# Side-chain swaps in a nanobody against a PqqD family protein

The target is a PqqD family protein from Eubacteriales, possibly a single domain of it: MKLSPNFLIHVQDDEHLLIPVSDAKFSGVVRGNKTFGAIISCLKDETTEEGIVESLKAQFEGADEEVIKADVAKALSELRKIEAITD

The starting binder is a 120-residue nanobody (VHH): EVQLVESGGGLVQPGGSLRLSCAASGFTFANSKRAWFRQAPGKEREFVAESFGGAFEMYGASVVGRFTMSRDDSKNTVYLQMNSLRAEDTAVYYCAASLNPRSDGGMDYWGQGTLVTVSS

Backbone model:
């Protein structure tokens, strides 16, 4: 899986935005924190859900693995719903 | 029984602000998806904002940069801060929740709505 080319990542301060830029069906904006930013950064290249979880575990020392898994699962579910992920 | 109760609606002038609240009862909300929708007279229901977990929110294009959603799980309450209000924001605002979010995006529970009127 990887990020759709119909979405751009914009970062300002600690806000991470995912913005549709072409014929994307979703016309809104996704706004997230550093955790969300790390998730979508992993999606710049081909990856897997497990690969994203491992990357976040490495980036956020001391974070609860179950919380990371839940955040990743929730983010991927919503990103697929708006067609922000391609396989 | 699950109940969602909206409050904070009213009459406001263009450029003004309102803060909506949605208090929920009857289940644990820490992992629930919470959302705001609105319906103007004669129009279809429109997505406004969504919070699922603590990492991100989604906003409809018409409200981006003007509306901010937040949640206080200790009070089982979500908020919608509405700034720079316009006449086209006039609608009944509904909060909604899903305990087991699905890929189809359906919501399990809905409030009865609170009216927001923006009039010059």
């Amino acid at each position: 899986m990887k990020l759709s080319p119909n979405f751009l990542i914009h970062v300002q301060d600690d806000e991470h935005l995912l913005i549709p830029v072409s014929d994307a069906k979703f016309s809104g904006v996704v706004r997230g924190n550093k955790t969300f930013g790390a998730i979508i950064s992993c999606l710049k290249d081909e990856t897997t859900e497990e690969g994203i979880v491992e990357s976040l575990k490495a980036q956020f020392e001391g974070a609860d693995e179950e919380v990371i898994k839940a955040d990743v699962a929730k983010a991927l579910s919503e990103l697929r719903k708006i067609e922000a992920i391609t396989d | 029984e699950v109940q969602l109760v909206e409050s904070g609606g009213g009459l406001v002038q263009p450029g003004g602000s309102l803060r909506l609240s949605c208090a929920a009862s009857g289940f644990t909300f820490a992992n629930s998806k919470r959302a705001w929708f609105r319906q103007a007279p004669g129009k279809e229901r429109e997505f406004v904002a969504e919070s699922f977990g603590g990492a991100f929110e989604m906003y409809g294009a018409s409200v981006v940069g003007r509306f901010t959603m937040s949640r206080d799980d200790s009070k089982n309450t979500v908020y919608l801060q509405m700034n720079s209000l316009r006449a086209e924001d006039t609608a009944v605002y509904y909060c909604a929740a899903s305990l087991n979010p699905r890929s189809d995006g359906g919501m399990d529970y809905w409030g009865q709505g609170t009216l927001v009127t923006v009039s010059s």

The site combines a target strand, Val29 to Gly32, and its flanking loops with helical residues including Thr35, Phe36, Asp71, Lys74, Ala75, Glu78 and Lys81. In the starting complex, the binder's CDR2 runs along the strand, with Ala55, Glu57 and Tyr59 making backbone hydrogen bonds to target Asn33, Arg31 and Val29, respectively. From CDR1, Lys33 forms a salt bridge with target Glu78.

All structures and outcomes here come from computation, and none has been measured experimentally. Numbering is sequential along each chain and follows no antibody scheme. Each variant is made from the running best and compared with it.

## Phe56Met

Swapping CDR2 Phe56 for methionine is computed to be strongly unfavorable. The original ring sits between strand and helices, against target Val30, Phe36, Lys74, Ala75 and Glu78. With methionine, the binder cannot be placed reliably, so there are no new contacts to read. A flexible thioether plausibly fills this space less well than a broad, rigid ring. The starting design remains the running best.

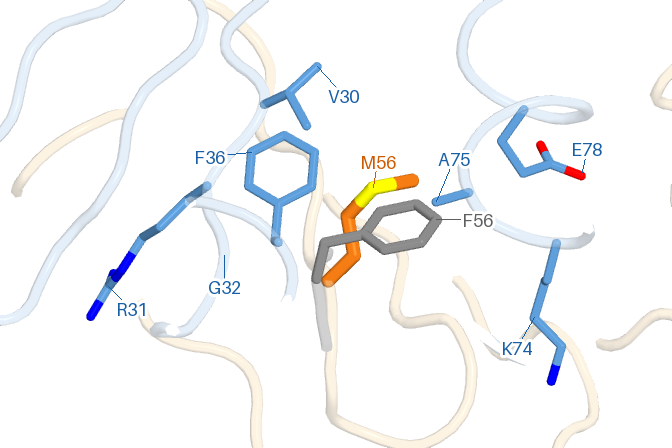
Phe56Met, with the old side chain in gray, the new one in orange and target residues including Val30, Phe36 and Glu78 in blue. These views use one predicted model apiece and draw its polar contacts as dashes; the text follows the consensus of the predictions, so the two can differ.

## Ala55Ile

The Ala55Ile variant, also in CDR2, is predicted to bind better and becomes the running best. Alanine offers a backbone hydrogen bond to target Asn33 and a contact with Thr35. Isoleucine keeps both and also rests against target Asn33, Phe36 and Asp71. Binder Gly54 loses its backbone hydrogen bond to Asn33, but the surface covered by the larger, branched side chain appears to outweigh that loss.

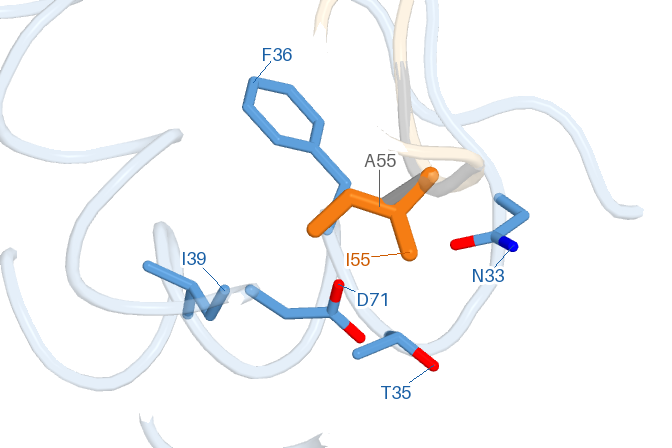
Ala55Ile beside target Asn33, Thr35, Phe36, Ile39 and Asp71.

## Pro101Ile

Predicted binding is reduced by Pro101Ile in CDR3. Proline only grazes target Ser77, and isoleucine makes similarly faint contact with Ala73, Lys74 and Ser77. Elsewhere, binder Glu50 gains a salt bridge to target Lys81, while Ile55 loses contact with target Phe36. Removing proline may loosen the loop without adding useful packing, and the swap is dropped.

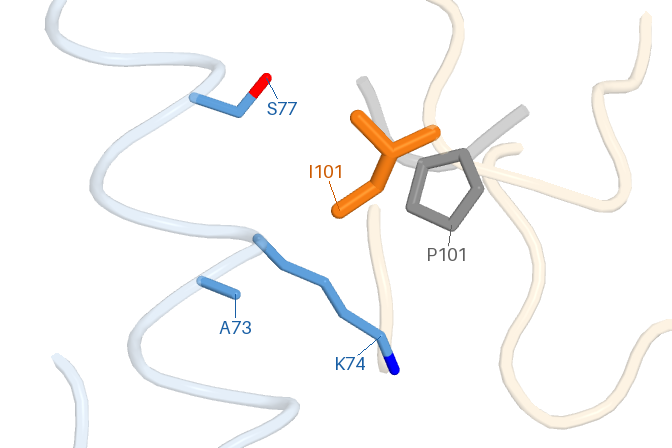
Pro101Ile near target Ala73, Lys74 and Ser77.

## Phe56Tyr

The calculation strongly disfavors Phe56Tyr. Tyrosine adds only a hydroxyl to the ring that lies against target Val30, Phe36 and Ala75, yet no dependable binding arrangement emerges. One reasonable inference is that this largely nonpolar spot lacks either the room or a hydrogen-bond partner for the hydroxyl. Phe56 stays.

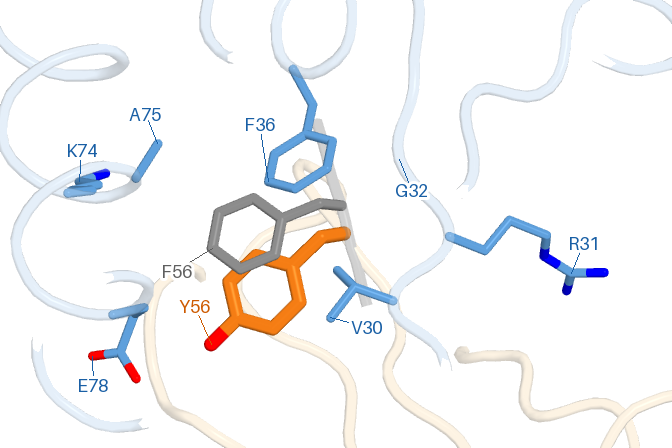
Phe56Tyr among target residues including Val30, Phe36, Lys74 and Ala75.

## Glu50Arg

Glu50Arg, a charge reversal in CDR2, is predicted to bind worse. Glutamate sits near target Glu78, where the two negative charges should repel, but arginine finds no lasting partner on the target. Meanwhile, binder Lys33 loses its salt bridge to Glu78, and Ile55 loses its contacts with target Thr35 and Phe36. A long, positive side chain may disturb the existing charge pairing more than it helps. The running best keeps Glu50.

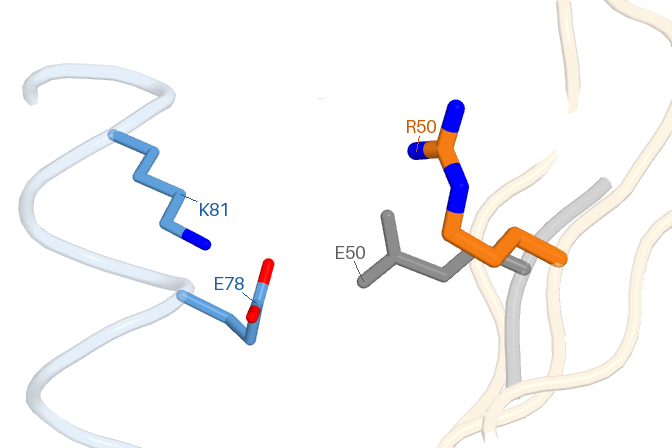
Glu50Arg with target Glu78 and Lys81.

## Tyr59Phe

Predicted binding is sharply reduced when CDR2 Tyr59 becomes phenylalanine. Both residues make the backbone hydrogen bond to target Val29, and the only contact lost is between binder Ile55 and target Phe36, which hardly explains so large a drop. Tyr59 does hydrogen-bond to target Arg31 in the starting complex, so its hydroxyl may matter, although that bond is not seen in the current running best. Tyrosine is retained.

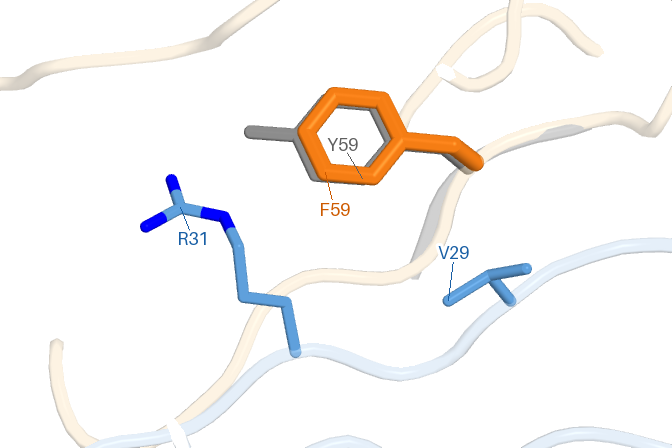
Tyr59Phe alongside target Val29 and Arg31.

## Asn31Thr + Phe56Leu

Together, Asn31Thr in CDR1 and Phe56Leu in CDR2 are computed to be unfavorable. Asn31 lies against target Lys74 and hydrogen-bonds to it, whereas threonine only brushes it. Leu56 still meets target Phe36 and Glu78 but gives up Val30, Lys74 and Ala75. Binder Gly54 regains its bond to target Asn33. Both swaps thin out the interface, so this variant alone cannot apportion the loss, and neither is carried forward.

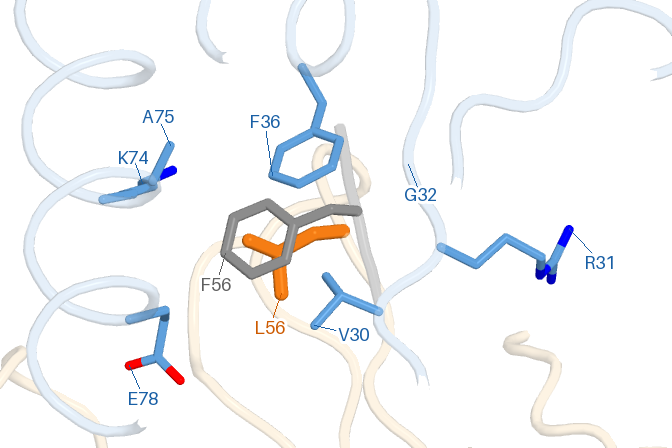
The Phe56Leu swap of this pair, with target residues including Val30, Phe36, Lys74 and Glu78.

## Gly53Asn

Gly53Asn in CDR2 is predicted to bind far worse. Glycine makes marginal contact with target Lys74, and asparagine merely skims Asp71 and Lys74, so the contacts do not account for the result. Glycine allows tight turns and takes up very little room, and the loop may need one of those properties to present Ile55 and Phe56. Gly53 is kept.

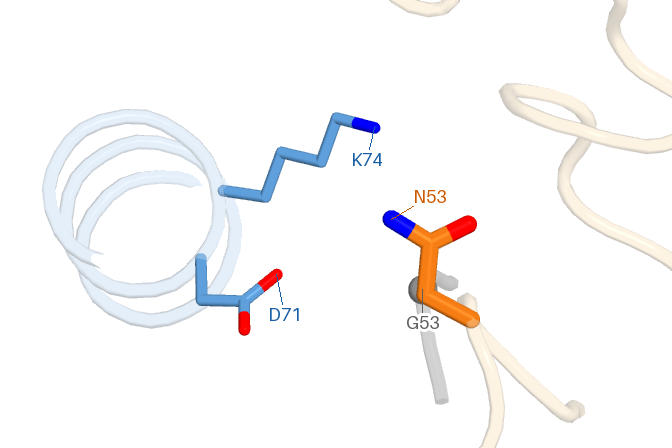
Gly53Asn near target Asp71 and Lys74.

## Phe56Leu

On its own, Phe56Leu is disfavored by the calculation. Leucine again reaches target Phe36 and Glu78 while losing Val30, Lys74 and Ala75, and binder Ile55 no longer rests against target Asn33. A salt bridge from binder Glu50 to target Lys81 and the restored bond from Gly54 to target Asn33 do not compensate. Leucine is therefore enough to lower predicted binding, probably by underfilling the space, while the separate effect of Asn31Thr remains unknown.

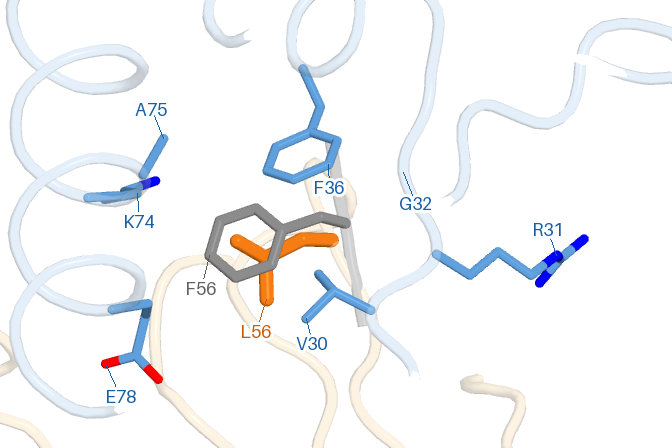
Phe56Leu with target residues including Val30, Phe36, Ala75 and Glu78.

## Met58Ile

Predicted binding is improved by Met58Ile in CDR2. Methionine stretches across target Val30, Glu78 and Ile82, while isoleucine keeps Val30 and trades the others for Phe26. Beta-branched residues suit an extended backbone and have less flexibility to lose on binding, either of which could help beside the target strand. The running best now carries Ala55Ile + Met58Ile.

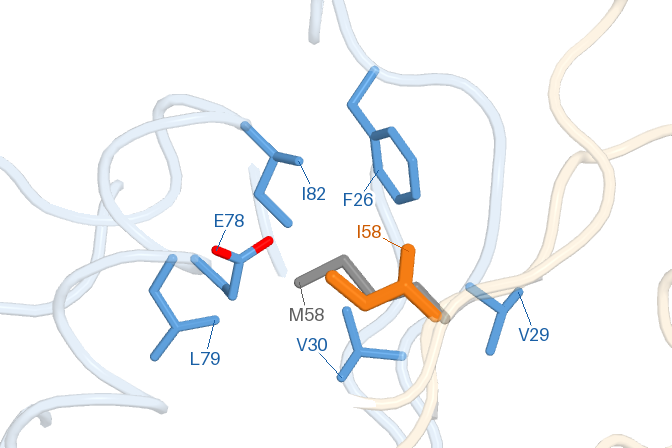
Met58Ile amid target residues including Phe26, Val30, Glu78 and Ile82.

## Met107Phe

With Met107Phe in CDR3, predicted binding is essentially unchanged. Neither side chain is in consistent contact with the target, so exchanging one hydrophobic residue for another here probably has little bearing on the interface. The swap is not adopted.

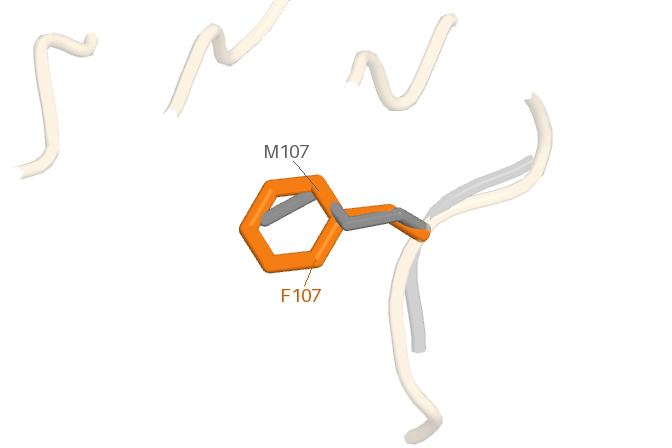
Met107Phe, with no target residue near enough to be shown.

## Phe56Leu on the Ile58 background

Repeated with Ile58 in place, Phe56Leu is predicted to bind worse. This time leucine holds target Val30 as well as Phe36 and Glu78, but still misses Lys74 and Ala75. Its binder neighbors adjust: Ile55 exchanges target Phe36 for Ala75, Ile58 reaches Glu78, and Glu50 pairs with Lys81. These adjustments apparently cannot replace the ring, and the running best stands.

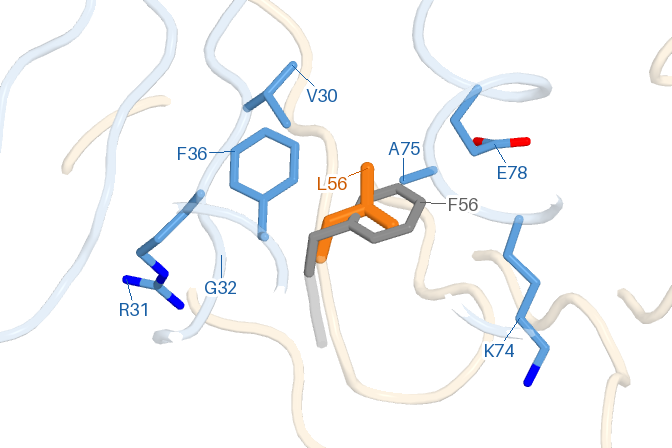
Phe56Leu on the Ile58 background, with target residues including Val30, Phe36, Lys74 and Ala75.

## Ser103Asn

The calculation is about neutral on Ser103Asn in CDR3. Serine has only a glancing contact with target Lys81, and the asparagine variant makes a backbone-mediated hydrogen bond to that residue. Such a bond may be worth little if it competes with water at the rim of the interface. Ser103 stays.

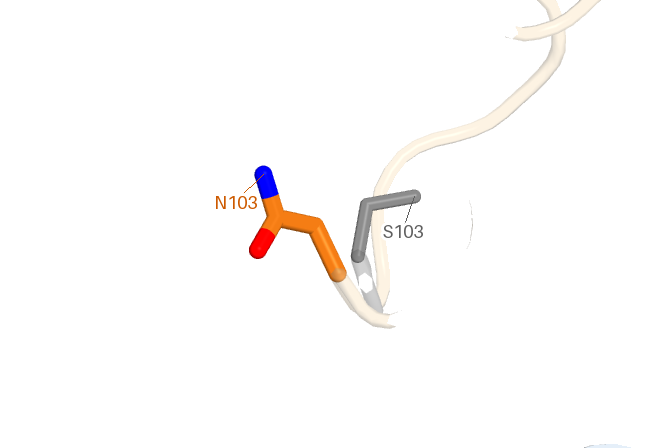
Ser103Asn, drawn without any target residues.

## Phe52Trp + Phe56Leu

Combining the CDR2 swaps Phe52Trp and Phe56Leu is computed to be unfavorable. Tryptophan keeps the contacts of Phe52 with target Lys74 and Glu78 and adds Ser77, while Leu56 retains every partner of Phe56 except Lys74. Binder Glu50 bridges to target Lys81 and Ile58 meets Glu78, but Ile55 loses Phe36. The outcome matches the other leucine variants, so it says little about tryptophan itself. Neither swap is kept.

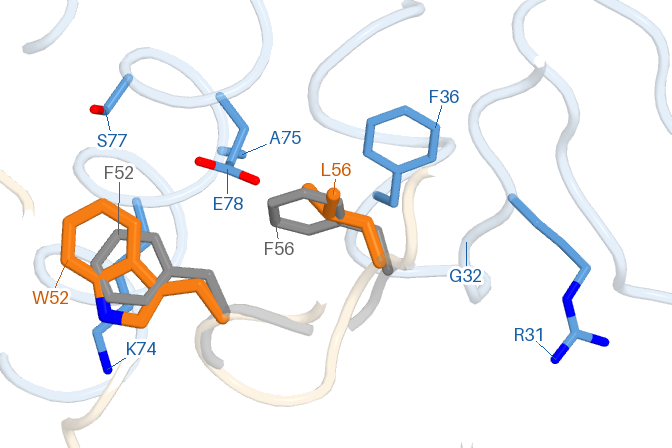
Phe52Trp + Phe56Leu with target residues including Phe36, Lys74, Ser77 and Glu78.

## Glu50Gln + Phe52Tyr

The CDR2 pair Glu50Gln + Phe52Tyr is favored by the calculation and joins the running best. Glutamine is about the size of glutamate but neutral, and it replaces the close approach of two acids with a hydrogen bond to target Glu78. Unlike arginine, it leaves the salt bridge from binder Lys33 intact. Tyr52 lies against target Lys74 and Glu78 just as phenylalanine does. Relief of repulsion is a plausible explanation, but neither swap is tested alone, so the credit belongs to the pair.

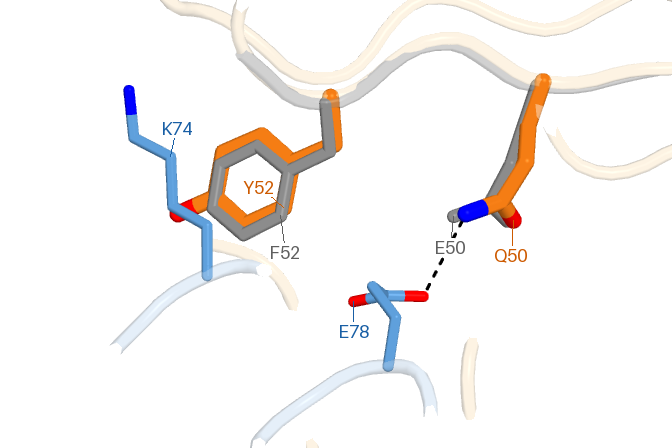
Glu50Gln + Phe52Tyr facing target Lys74 and Glu78.

## Tyr59His

Tyr59His greatly reduces predicted binding. Histidine preserves the backbone bond to target Val29, but only leans on Arg31, to which tyrosine hydrogen-bonds in this running best. Histidine and phenylalanine both lack the phenolic hydroxyl, which suggests a role for that group, though the Arg31 bond is not present in every model with tyrosine. Tyr59 remains.

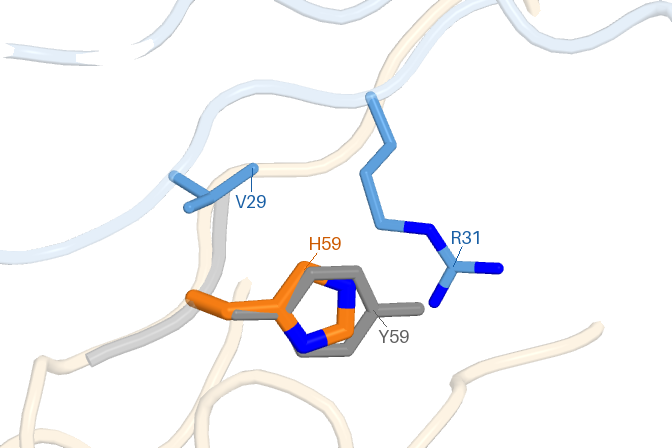
Tyr59His next to target Val29 and Arg31.

## The resulting design and what the target wants

The overall best is Glu50Gln + Phe52Tyr + Ala55Ile + Met58Ile, which has a confidently modelled interface and is predicted to bind far better than the start.

Its sequence is: EVQLVESGGGLVQPGGSLRLSCAASGFTFANSKRAWFRQAPGKEREFVAQSYGGIFEIYGASVVGRFTMSRDDSKNTVYLQMNSLRAEDTAVYYCAASLNPRSDGGMDYWGQGTLVTVSS

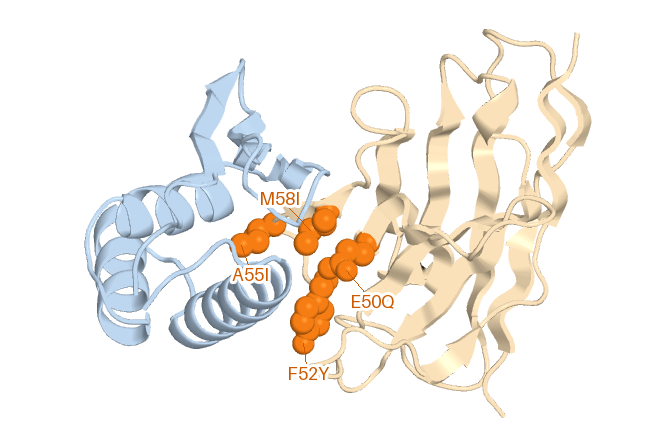
The whole final complex, with the target in pale blue, the binder in pale orange and the side chains changed by Glu50Gln, Phe52Tyr, Ala55Ile and Met58Ile as orange spheres.

The predictions favor a binder whose CDR2 pairs its backbone with the target strand and sets well-fitting hydrophobic side chains beside it. That means phenylalanine at 56 between strand and helices, isoleucine at 55 against target Thr35 and Phe36, and isoleucine at 58 against target Phe26 and Val30. They also favor keeping binder Gly53 and Tyr59. Around target Glu78, the preferred arrangement is a salt bridge from binder Lys33, with neutral, hydrogen-bonding Gln50 and aromatic Tyr52 taken together.

By the same predictions, the swaps to avoid are methionine, tyrosine or leucine at binder position 56, phenylalanine or histidine at 59, asparagine at 53 and arginine at 50. In CDR3, isoleucine at 101 is disfavored, and the swaps tried at 103 and 107 make little difference. An added contact is a poor guide by itself, since the salt bridge from binder Glu50 to target Lys81 appears in several disfavored variants. The calculations seem chiefly to reward side chains of suitable shape along CDR2.